Student: The target is a YokE-like PH domain-containing protein from Bacillota.

Target sequence: MEEERLNVYQHVARFKNKYPLTIGWRYRKNASIVEKHLNPGEYVVYAFIAQKNNNPFNIFGSAVVALTNERILIGRKRVVFGYFLDSITPDLFNDLKILGGIIWGKVIIDTVKELVILSDISNDALPEIYSKISDYMMKMKQRFSTSDNCNHSENME

Starting minibinder: GGEQAPLAYGALYLYLQGKISLDKLVKHWYPLVKILVRNARKRYDEIEKNTSDEVLLALVKDDREELKIFAKSPAETARILRKKFKAMKAAAAQ

In silico complex, binder last:
Amino acid sequence: MEEERLNVYQHVARFKNKYPLTIGWRYRKNASIVEKHLNPGEYVVYAFIAQKNNNPFNIFGSAVVALTNERILIGRKRVVFGYFLDSITPDLFNDLKILGGIIWGKVIIDTVKELVILSDISNDALPEIYSKISDYMMKMKQRFSTSDNCNHSENME
Amino acid sequence: GGEQAPLAYGALYLYLQGKISLDKLVKHWYPLVKILVRNARKRYDEIEKNTSDEVLLALVKDDREELKIFAKSPAETARILRKKFKAMKAAAAQ
Repeated sequence: MEEERLNVYQHVARFKNKYPLTIGWRYRKNASIVEKHLNPGEYVVYAFIAQKNNNPFNIFGSAVVALTNERILIGRKRVVFGYFLDSITPDLFNDLKILGGIIWGKVIIDTVKELVILSDISNDALPEIYSKISDYMMKMKQRFSTSDNCNHSENME
Repeated sequence: GGEQAPLAYGALYLYLQGKISLDKLVKHWYPLVKILVRNARKRYDEIEKNTSDEVLLALVKDDREELKIFAKSPAETARILRKKFKAMKAAAAQ
């Protein structure tokens, strides 16, 4: 089957349809921010909606999180103008955790630079997101490790 | 047991479609919230027994404060639910 690659918004819409309890604001606009900043040859493999914060009383940090063939992107369009775009490359990954809440839970991406807390996600979605990001981290670390092994032997002249 | 979840989720889908009011949605969700609070407390107890991860333990501590809000008052529980469900419907309209 020749698969059609879904864009960021199409992945997000699929996620929202499957997990309607997940709270998200402006996700069409947020998906557009991520889409516009993809590098040539970069494509989305999975995307979802979350609040980028750990404050349970703040609902305005809604963002789109995308796993691409190169990195994890977190995008949010600002209300007035401008945007936030964060990038987590494979060399920054330390750990991945999930925490179920009363109704809405959290995904925690531990990185060298910061602790990224993604909240207001349906508890039902947490296992899927954990699996997607965990597999992603595994594959990307293997790719990085293989690349390092190849570089050492080139200096034998 | 398990009758609360189907009724509450069904009500959510009807609310998002504009077929029932926010008041009716909250009424169906309130009994489910009591069950979910108990389940969350049990989960946090399990986590605190089985891990020394400081980040996870700090987040559990924050979540327990949210649990206290849900446990204190039906009125406060209803207020929080209304706020969250309104946000979900507004987002669905985008």

Tutor: Every structure and binding outcome here is computed rather than measured.

Student: The first mutant has p.Trp29His and p.Arg43Trp, in binder helix 2. Trp29 touches target Leu21 and Ile103; Arg43 hydrogen-bonds to the target's Gly100 and Gly101 backbone. Is binding tightened or loosened?

Tutor: Greatly loosened, by the prediction, with no reliable pose. Histidine offers less hydrophobic surface, and tryptophan probably cannot reproduce arginine's bonds.

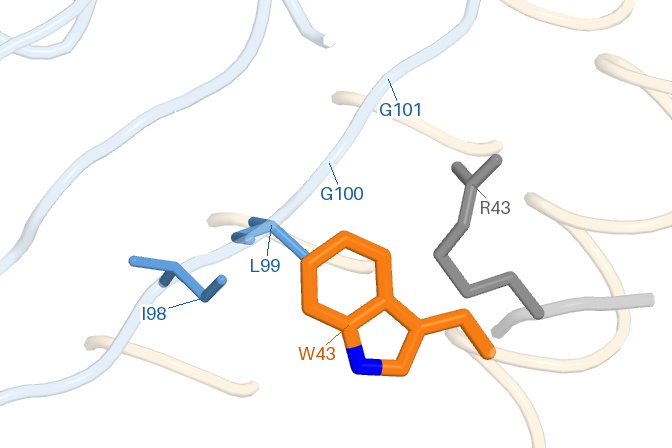
Position 43 in p.Arg43Trp near target Gly100 and Gly101, with the old side chain gray, the new orange and target residues blue. These views use one predicted model apiece and draw its polar contacts as dashes; only those that persist from model to model count as bonds in the text.

Student: Binder Leu12 meets target Leu21, and Leu36 meets target Ile102. True or false: p.Leu12Arg with p.Leu36Tyr strengthens binding.

Tutor: False; predicted binding is far weaker, and the pose uncertain. Charge beside Leu21 or a ring beside Ile102 could be responsible.

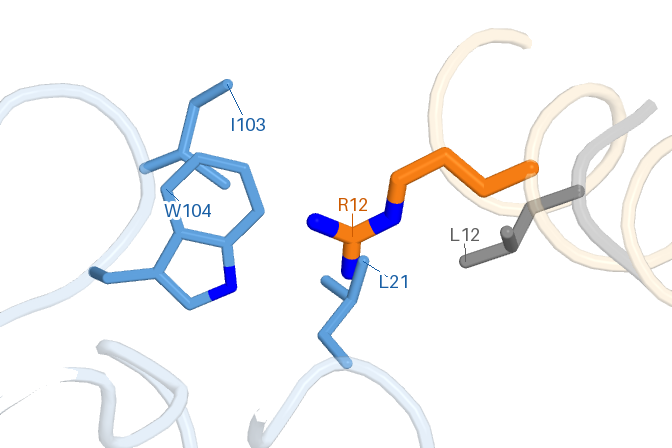
The p.Leu12Arg site, laid onto the earlier pose, near target Leu21 and Ile103.

Student: Is p.Arg43Gln with p.Met88Gln likely to be harmful? Arg43 bonds to the glycine backbone, and Met88, in helix 4, touches target Leu21 and Ile23.

Tutor: No, likely neutral, so the start remains the running best. Gln43 bonds to the backbone of target Ile98 and Gly100, and Gln88 to that of Gly24. These bonds may offset the lost contacts.

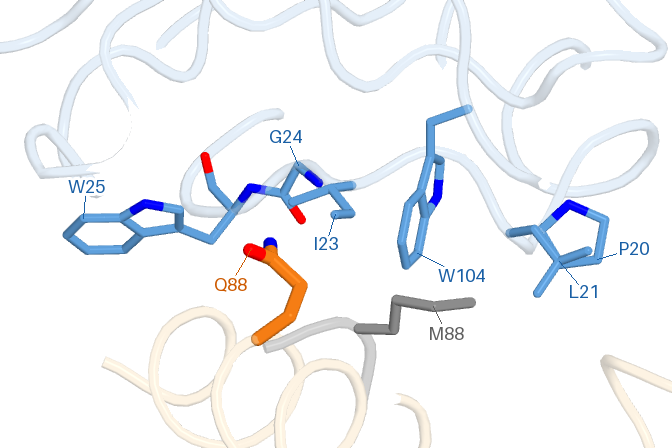
The p.Met88Gln site near target Leu21, Ile23 and Gly24.

Student: What is the net effect of p.Leu36Trp and p.Met88Asp, replacing contacts with target Ile102, Leu21 and Ile23?

Tutor: A predicted loss, without a dependable pose. Tryptophan may crowd Ile102, and short, charged aspartate seems unsuited to a hydrophobic patch.

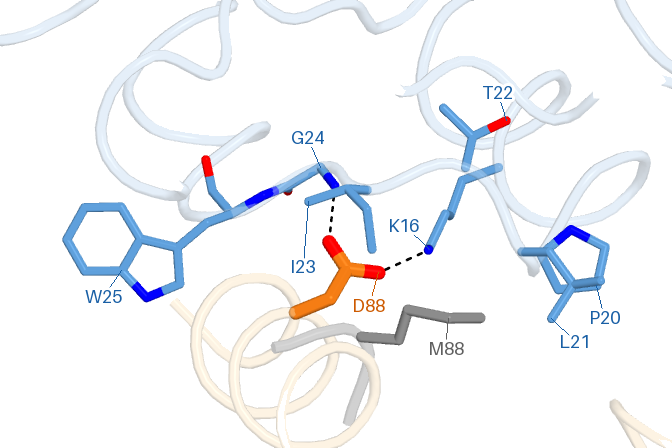
The p.Met88Asp site near target Leu21 and Ile23.

Student: Assess p.Leu16Phe, p.Ile47Val and p.Leu56Ile. Leu16 has no lasting target contact, Ile47 grazes target Leu99, and Leu56 meets target Lys97.

Tutor: Likely to lose affinity, and no clear pose emerges. The contacts don't explain why such mild mutations hurt.

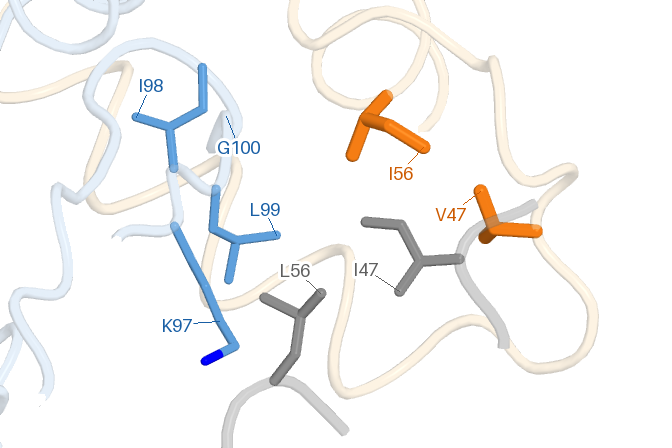
The p.Leu56Ile and p.Ile47Val sites, laid onto the earlier pose, near target Lys97 and Leu99.

Student: Arg43 bonds to the glycine loop, and Leu59, in helix 3, rests on target Ile108. With p.Arg43Gln and p.Leu59Glu, is binding tightened or loosened?

Tutor: Loosened, by the prediction, with the placement uncertain. Gln43 is tolerated in an earlier mutant, so suspicion falls on putting charge against the hydrophobic Ile108.

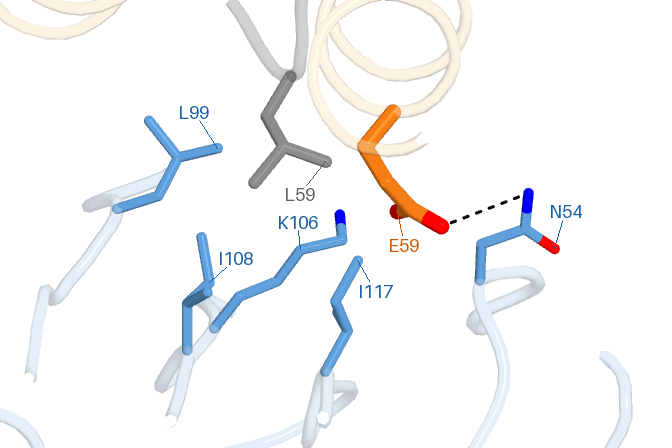
The p.Leu59Glu site near target Lys106 and Ile108.

Student: Ala40 and Leu67 touch target Ile102. Lys84 lies against target Ile23 and Trp104 and salt-bridges Asp120. True or false: p.Ala40Asp, p.Leu67Phe and p.Lys84Phe together strengthen binding.

Tutor: False; predicted binding drops sharply, leaving no convincing pose. Phenylalanine cannot keep the salt bridge, and the other mutations may disturb packing around Ile102.

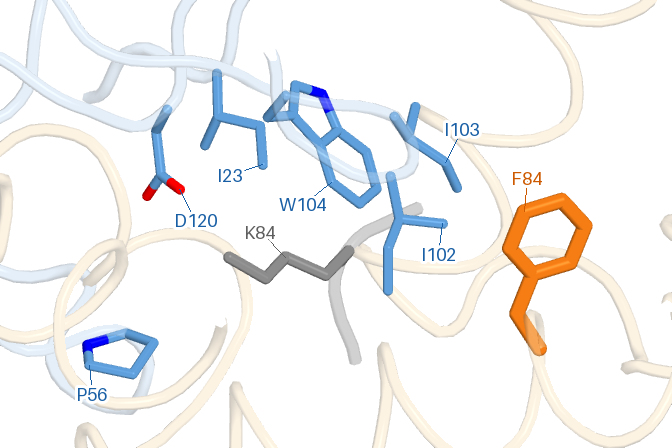
The p.Lys84Phe site, laid onto the earlier pose, near target Trp104 and Asp120.

Student: Leu36 rests on target Ile102, while Glu66, in helix 3, only brushes it and Pro56. Is p.Leu36Arg with p.Glu66Leu likely to be harmful?

Tutor: No, likely very beneficial, and this becomes the running best. Both new side chains contact Ile102, though binder Val37 and Tyr44 lose contacts. Leucine plausibly suits Ile102 better than glutamate, while arginine's flexible stem can pack and leave its charge exposed. Neither mutation gets sole credit.

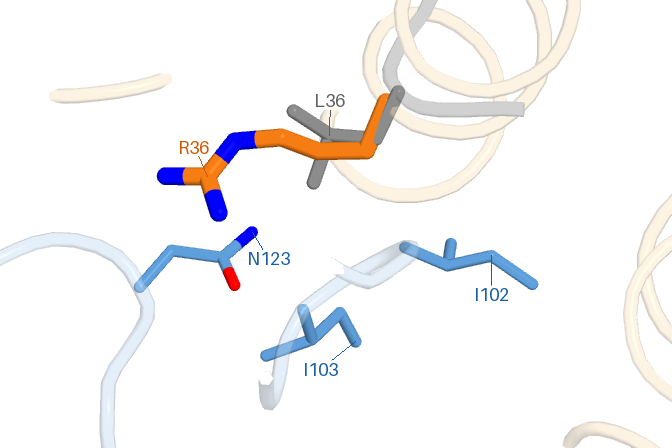
The p.Leu36Arg site near target Ile102 and Ile103.

Student: What is the net effect of altering the running best with p.Arg36Leu, p.Leu66Thr and p.Arg79Glu? Arg36 and Leu66 contact target Ile102; Arg79 grazes target Phe57.

Tutor: A large predicted loss. The binder shifts: Leu36 hardly reaches Ile102, Thr66 meets Phe57 instead, and Glu79 has no stable contact. Uncovering Ile102 is a plausible cause.

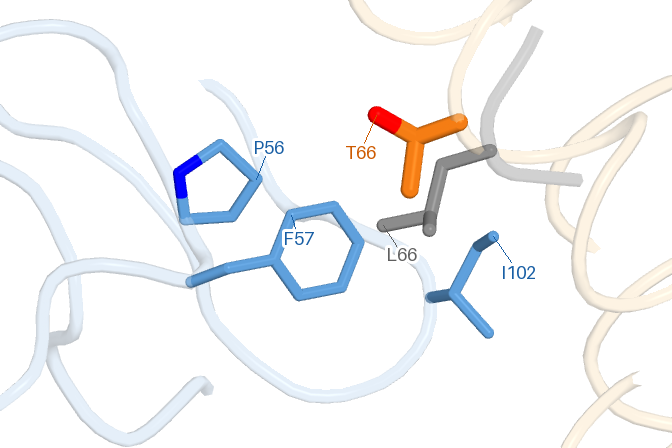
The p.Leu66Thr site near target Phe57 and Ile102.

Student: Assess p.Arg36Tyr with p.Asp63Leu. Arg36 touches target Ile102, and Asp63 pairs with target Lys106.

Tutor: Likely to lose much affinity, with no trustworthy pose. Leucine cannot form that salt bridge, and an aromatic at 36 again accompanies a loss.

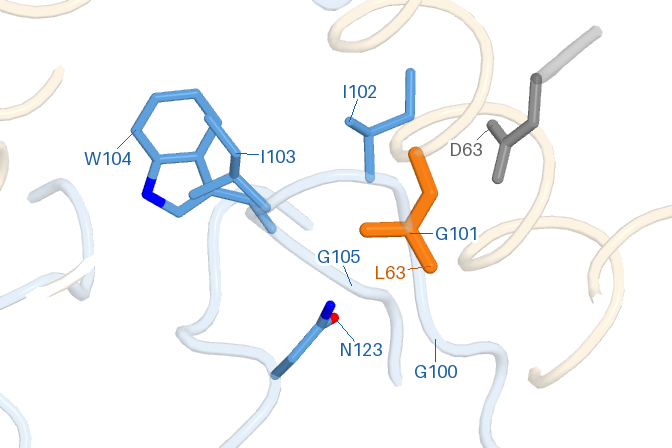
The p.Asp63Leu site, laid onto the earlier pose, near target Ile102 and Trp104.

Student: Tyr9 touches target Leu21 and bonds to Asp124, Leu56 meets target Lys97, and Lys84 holds target Asp120 and the Pro56 backbone. With p.Tyr9His, p.Leu56Met and p.Lys84Arg, is binding tightened or loosened?

Tutor: Greatly loosened, in a shifted predicted pose. His9 moves to target Pro20, Met56 adds Leu99, and Arg84 makes only glancing contacts. Positive charge alone seems insufficient at 84.

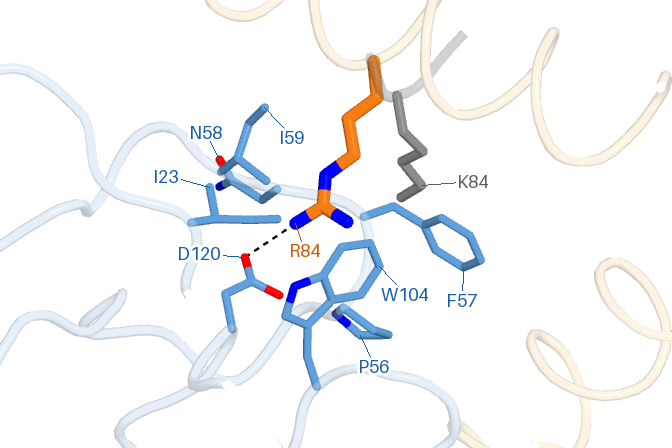
The p.Lys84Arg site, with the old binder laid onto the new pose, near target Pro56, Trp104 and Asp120.

Student: Ala40 touches target Ile102, Tyr44 skims the target from Leu99 to Ile102, and Glu76 has no steady contact. True or false: p.Ala40Gly, p.Tyr44Lys and p.Glu76Ser strengthen binding.

Tutor: False; predicted binding is far weaker and the pose unresolved. Glycine removes the methyl against Ile102 and may destabilize helix 2, though any of the three could contribute.

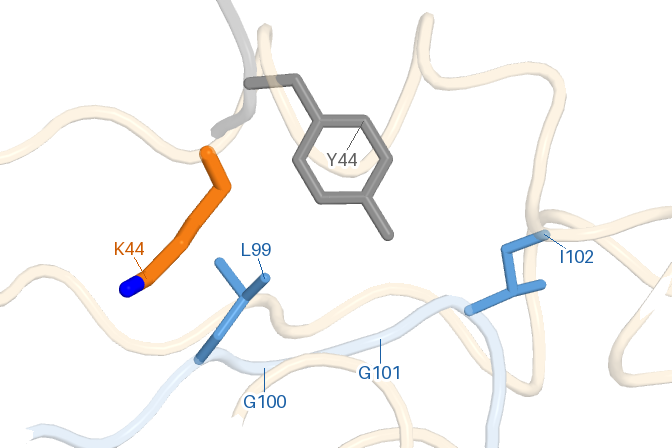
The p.Tyr44Lys site, laid onto the earlier pose, near target Leu99 through Ile102.

Student: Is combining p.Pro6Ala, p.Lys24Glu and p.Trp29Phe likely to be harmful? Only Trp29 steadily touches the target, at Leu21 and Ile103.

Tutor: No, likely beneficial, giving a new running best. Phe29 keeps both contacts, and binder Val33 and Arg36 now reach Ile103. The smaller ring may let helix 2 settle closer, although Ala6 and Glu24, still away from the target, could help indirectly.

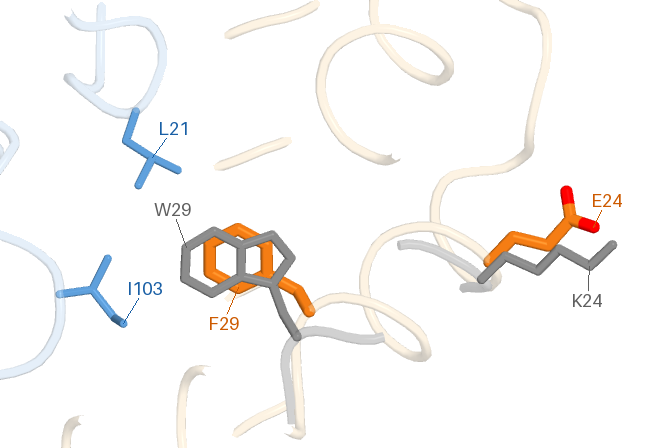
The p.Trp29Phe and p.Lys24Glu sites, with target Leu21 and Ile103.

Student: What is the net effect of p.Ala40Ile and p.Ala91Leu? Ala40 touches target Ile102; Ala91, in helix 4, touches target Trp25 and Tyr27.

Tutor: A large predicted loss. Leu91 keeps its partners, but Ile40 meets target Gly101 instead, and binder Arg43 lets go of Gly100. Bulk at 40 may displace that loop.

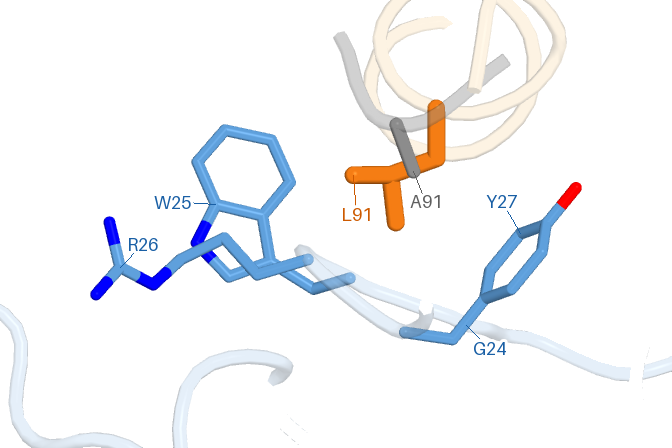
The p.Ala91Leu site near target Trp25 and Tyr27.

Student: Assess p.Phe29Tyr with p.Lys83Ala. Phe29 contacts target Leu21 and Ile103; Lys83 bonds to target Phe57's backbone.

Tutor: Likely to lose much affinity. Tyr29 loses Ile103, and Ala83 loses the bond. Since tryptophan fits at 29, any trouble there probably comes from the hydroxyl rather than size.

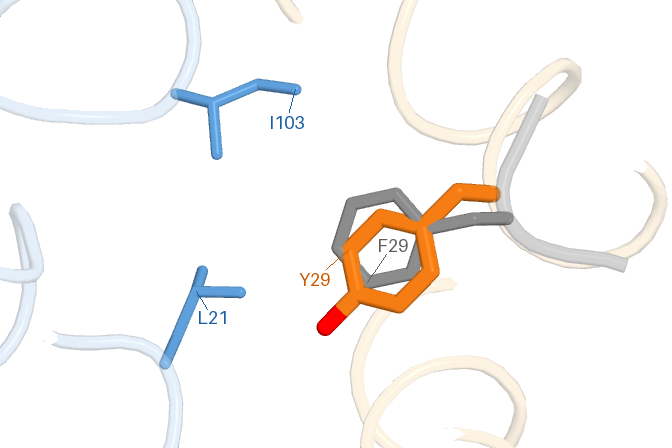
The p.Phe29Tyr site near target Leu21 and Ile103.

Student: Arg43 holds the glycine loop, Lys84 pairs with target Asp120, and Ala91 touches target Trp25 and Tyr27. With p.Arg43Asn, p.Lys84Leu and p.Ala91Phe, is binding tightened or loosened?

Tutor: Greatly loosened, by the prediction. Asn43 scarcely reaches Gly100, Leu84 meets target Phe57 instead, and Phe91 trades Tyr27 for target Ile59. The lost polar contacts probably matter.

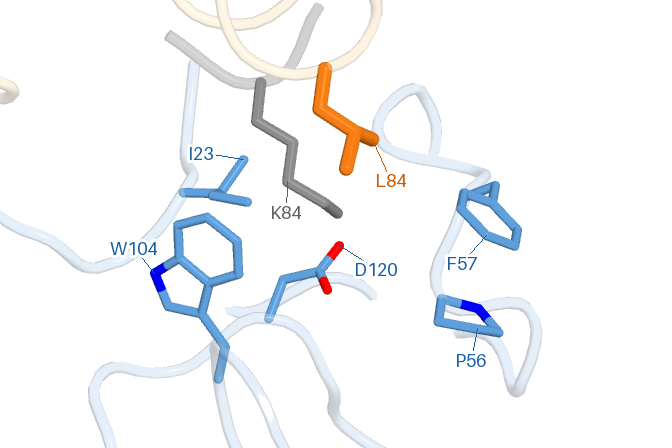
The p.Lys84Leu site near target Phe57 and Asp120.

Student: Leu66 touches target Ile102, Lys83 bonds to target Phe57, and Lys84 to target Pro56 and Asp120. True or false: p.Leu66Ile, p.Lys83Arg and p.Lys84Met strengthen binding.

Tutor: False; predicted binding is far weaker, and the pose moves. Ile66 turns to Pro56, Arg83 only brushes Phe57, and Met84 keeps just target Trp104. Methionine mimics lysine's stem, but its charged tip appears necessary too.

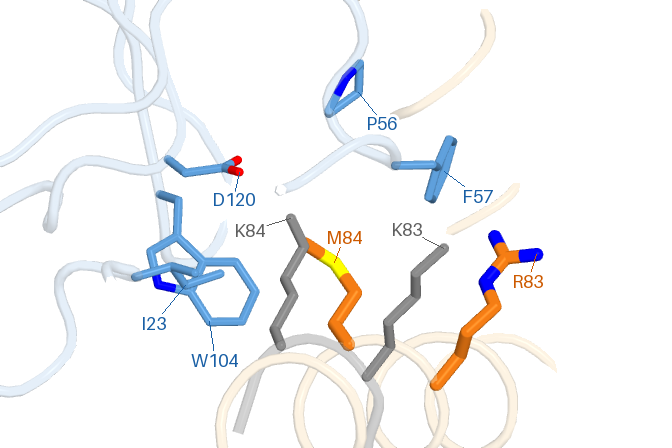
The p.Lys84Met and p.Lys83Arg sites near target Phe57, Trp104 and Asp120.

Student: Val37 grazes target Ile102, Leu66 rests on it, and Leu81 touches target Trp104. Is combining p.Val37Ile, p.Leu66Glu and p.Leu81Phe likely to be harmful?

Tutor: Yes, likely very harmful. Ile37 gains Ile102 and Phe81 adds target Ile103, but Glu66 loses steady contact. With Arg36 still present, this hints that Leu66 matters, without isolating it.

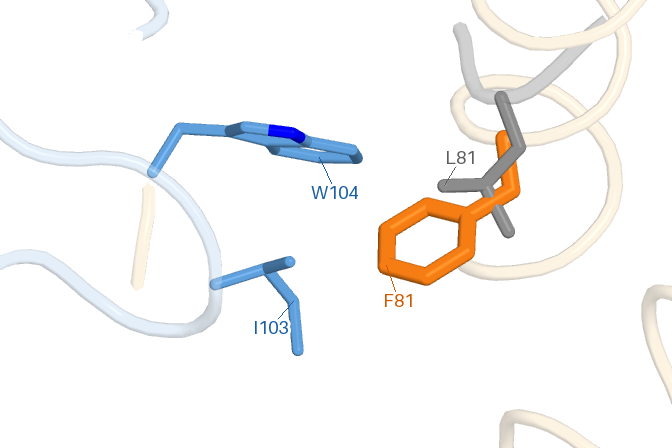
The p.Leu81Phe site near target Ile103 and Trp104.

Student: Which design is best overall?

Tutor: The one carrying p.Pro6Ala, p.Lys24Glu, p.Trp29Phe, p.Leu36Arg and p.Glu66Leu. It is predicted to bind far better than the start, with a confidently modelled interface.

Its sequence: GGEQAALAYGALYLYLQGKISLDELVKHFYPLVKIRVRNARKRYDEIEKNTSDEVLLALVKDDRELLKIFAKSPAETARILRKKFKAMKAAAAQ

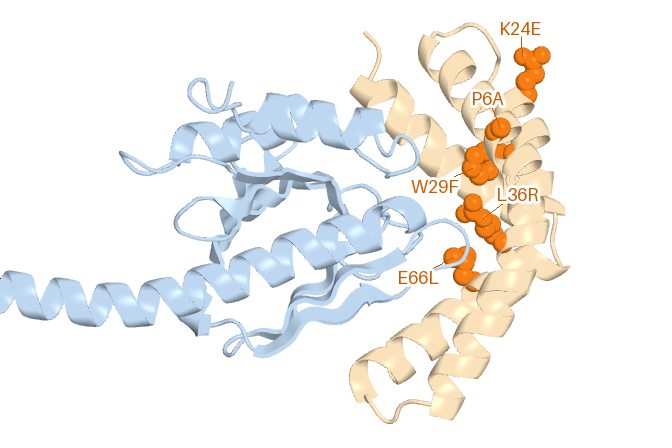
The final complex, target pale blue and binder pale orange, with side chains that differ from the start as orange spheres.

Student: What does this target want from a binder?

Tutor: The predictions favor enclosing its Ile102 with small Ala40, the stem of Arg36, and hydrophobic Leu66, Leu67 and Phe70. Binder Tyr9, Leu12, Phe29 and Met88 cover target Leu21, Phe29 also meets Ile103, and Leu59 covers Ile108.

Around that packing, they favor salt bridges from binder Asp53, Asp63 and Lys84 to target Lys97, Lys106 and Asp120, respectively. Lys83 and a long donor at 43 hydrogen-bond to target backbone. Glutamine appears tolerable at 43 and 88.

They disfavor aromatics at 36, histidine or tyrosine at 29, charge at 12 or 59, aspartate at 88, and every replacement tried for Ala40, Leu66 and Lys84. Because the mutations come in groups, each single-position lesson remains an inference.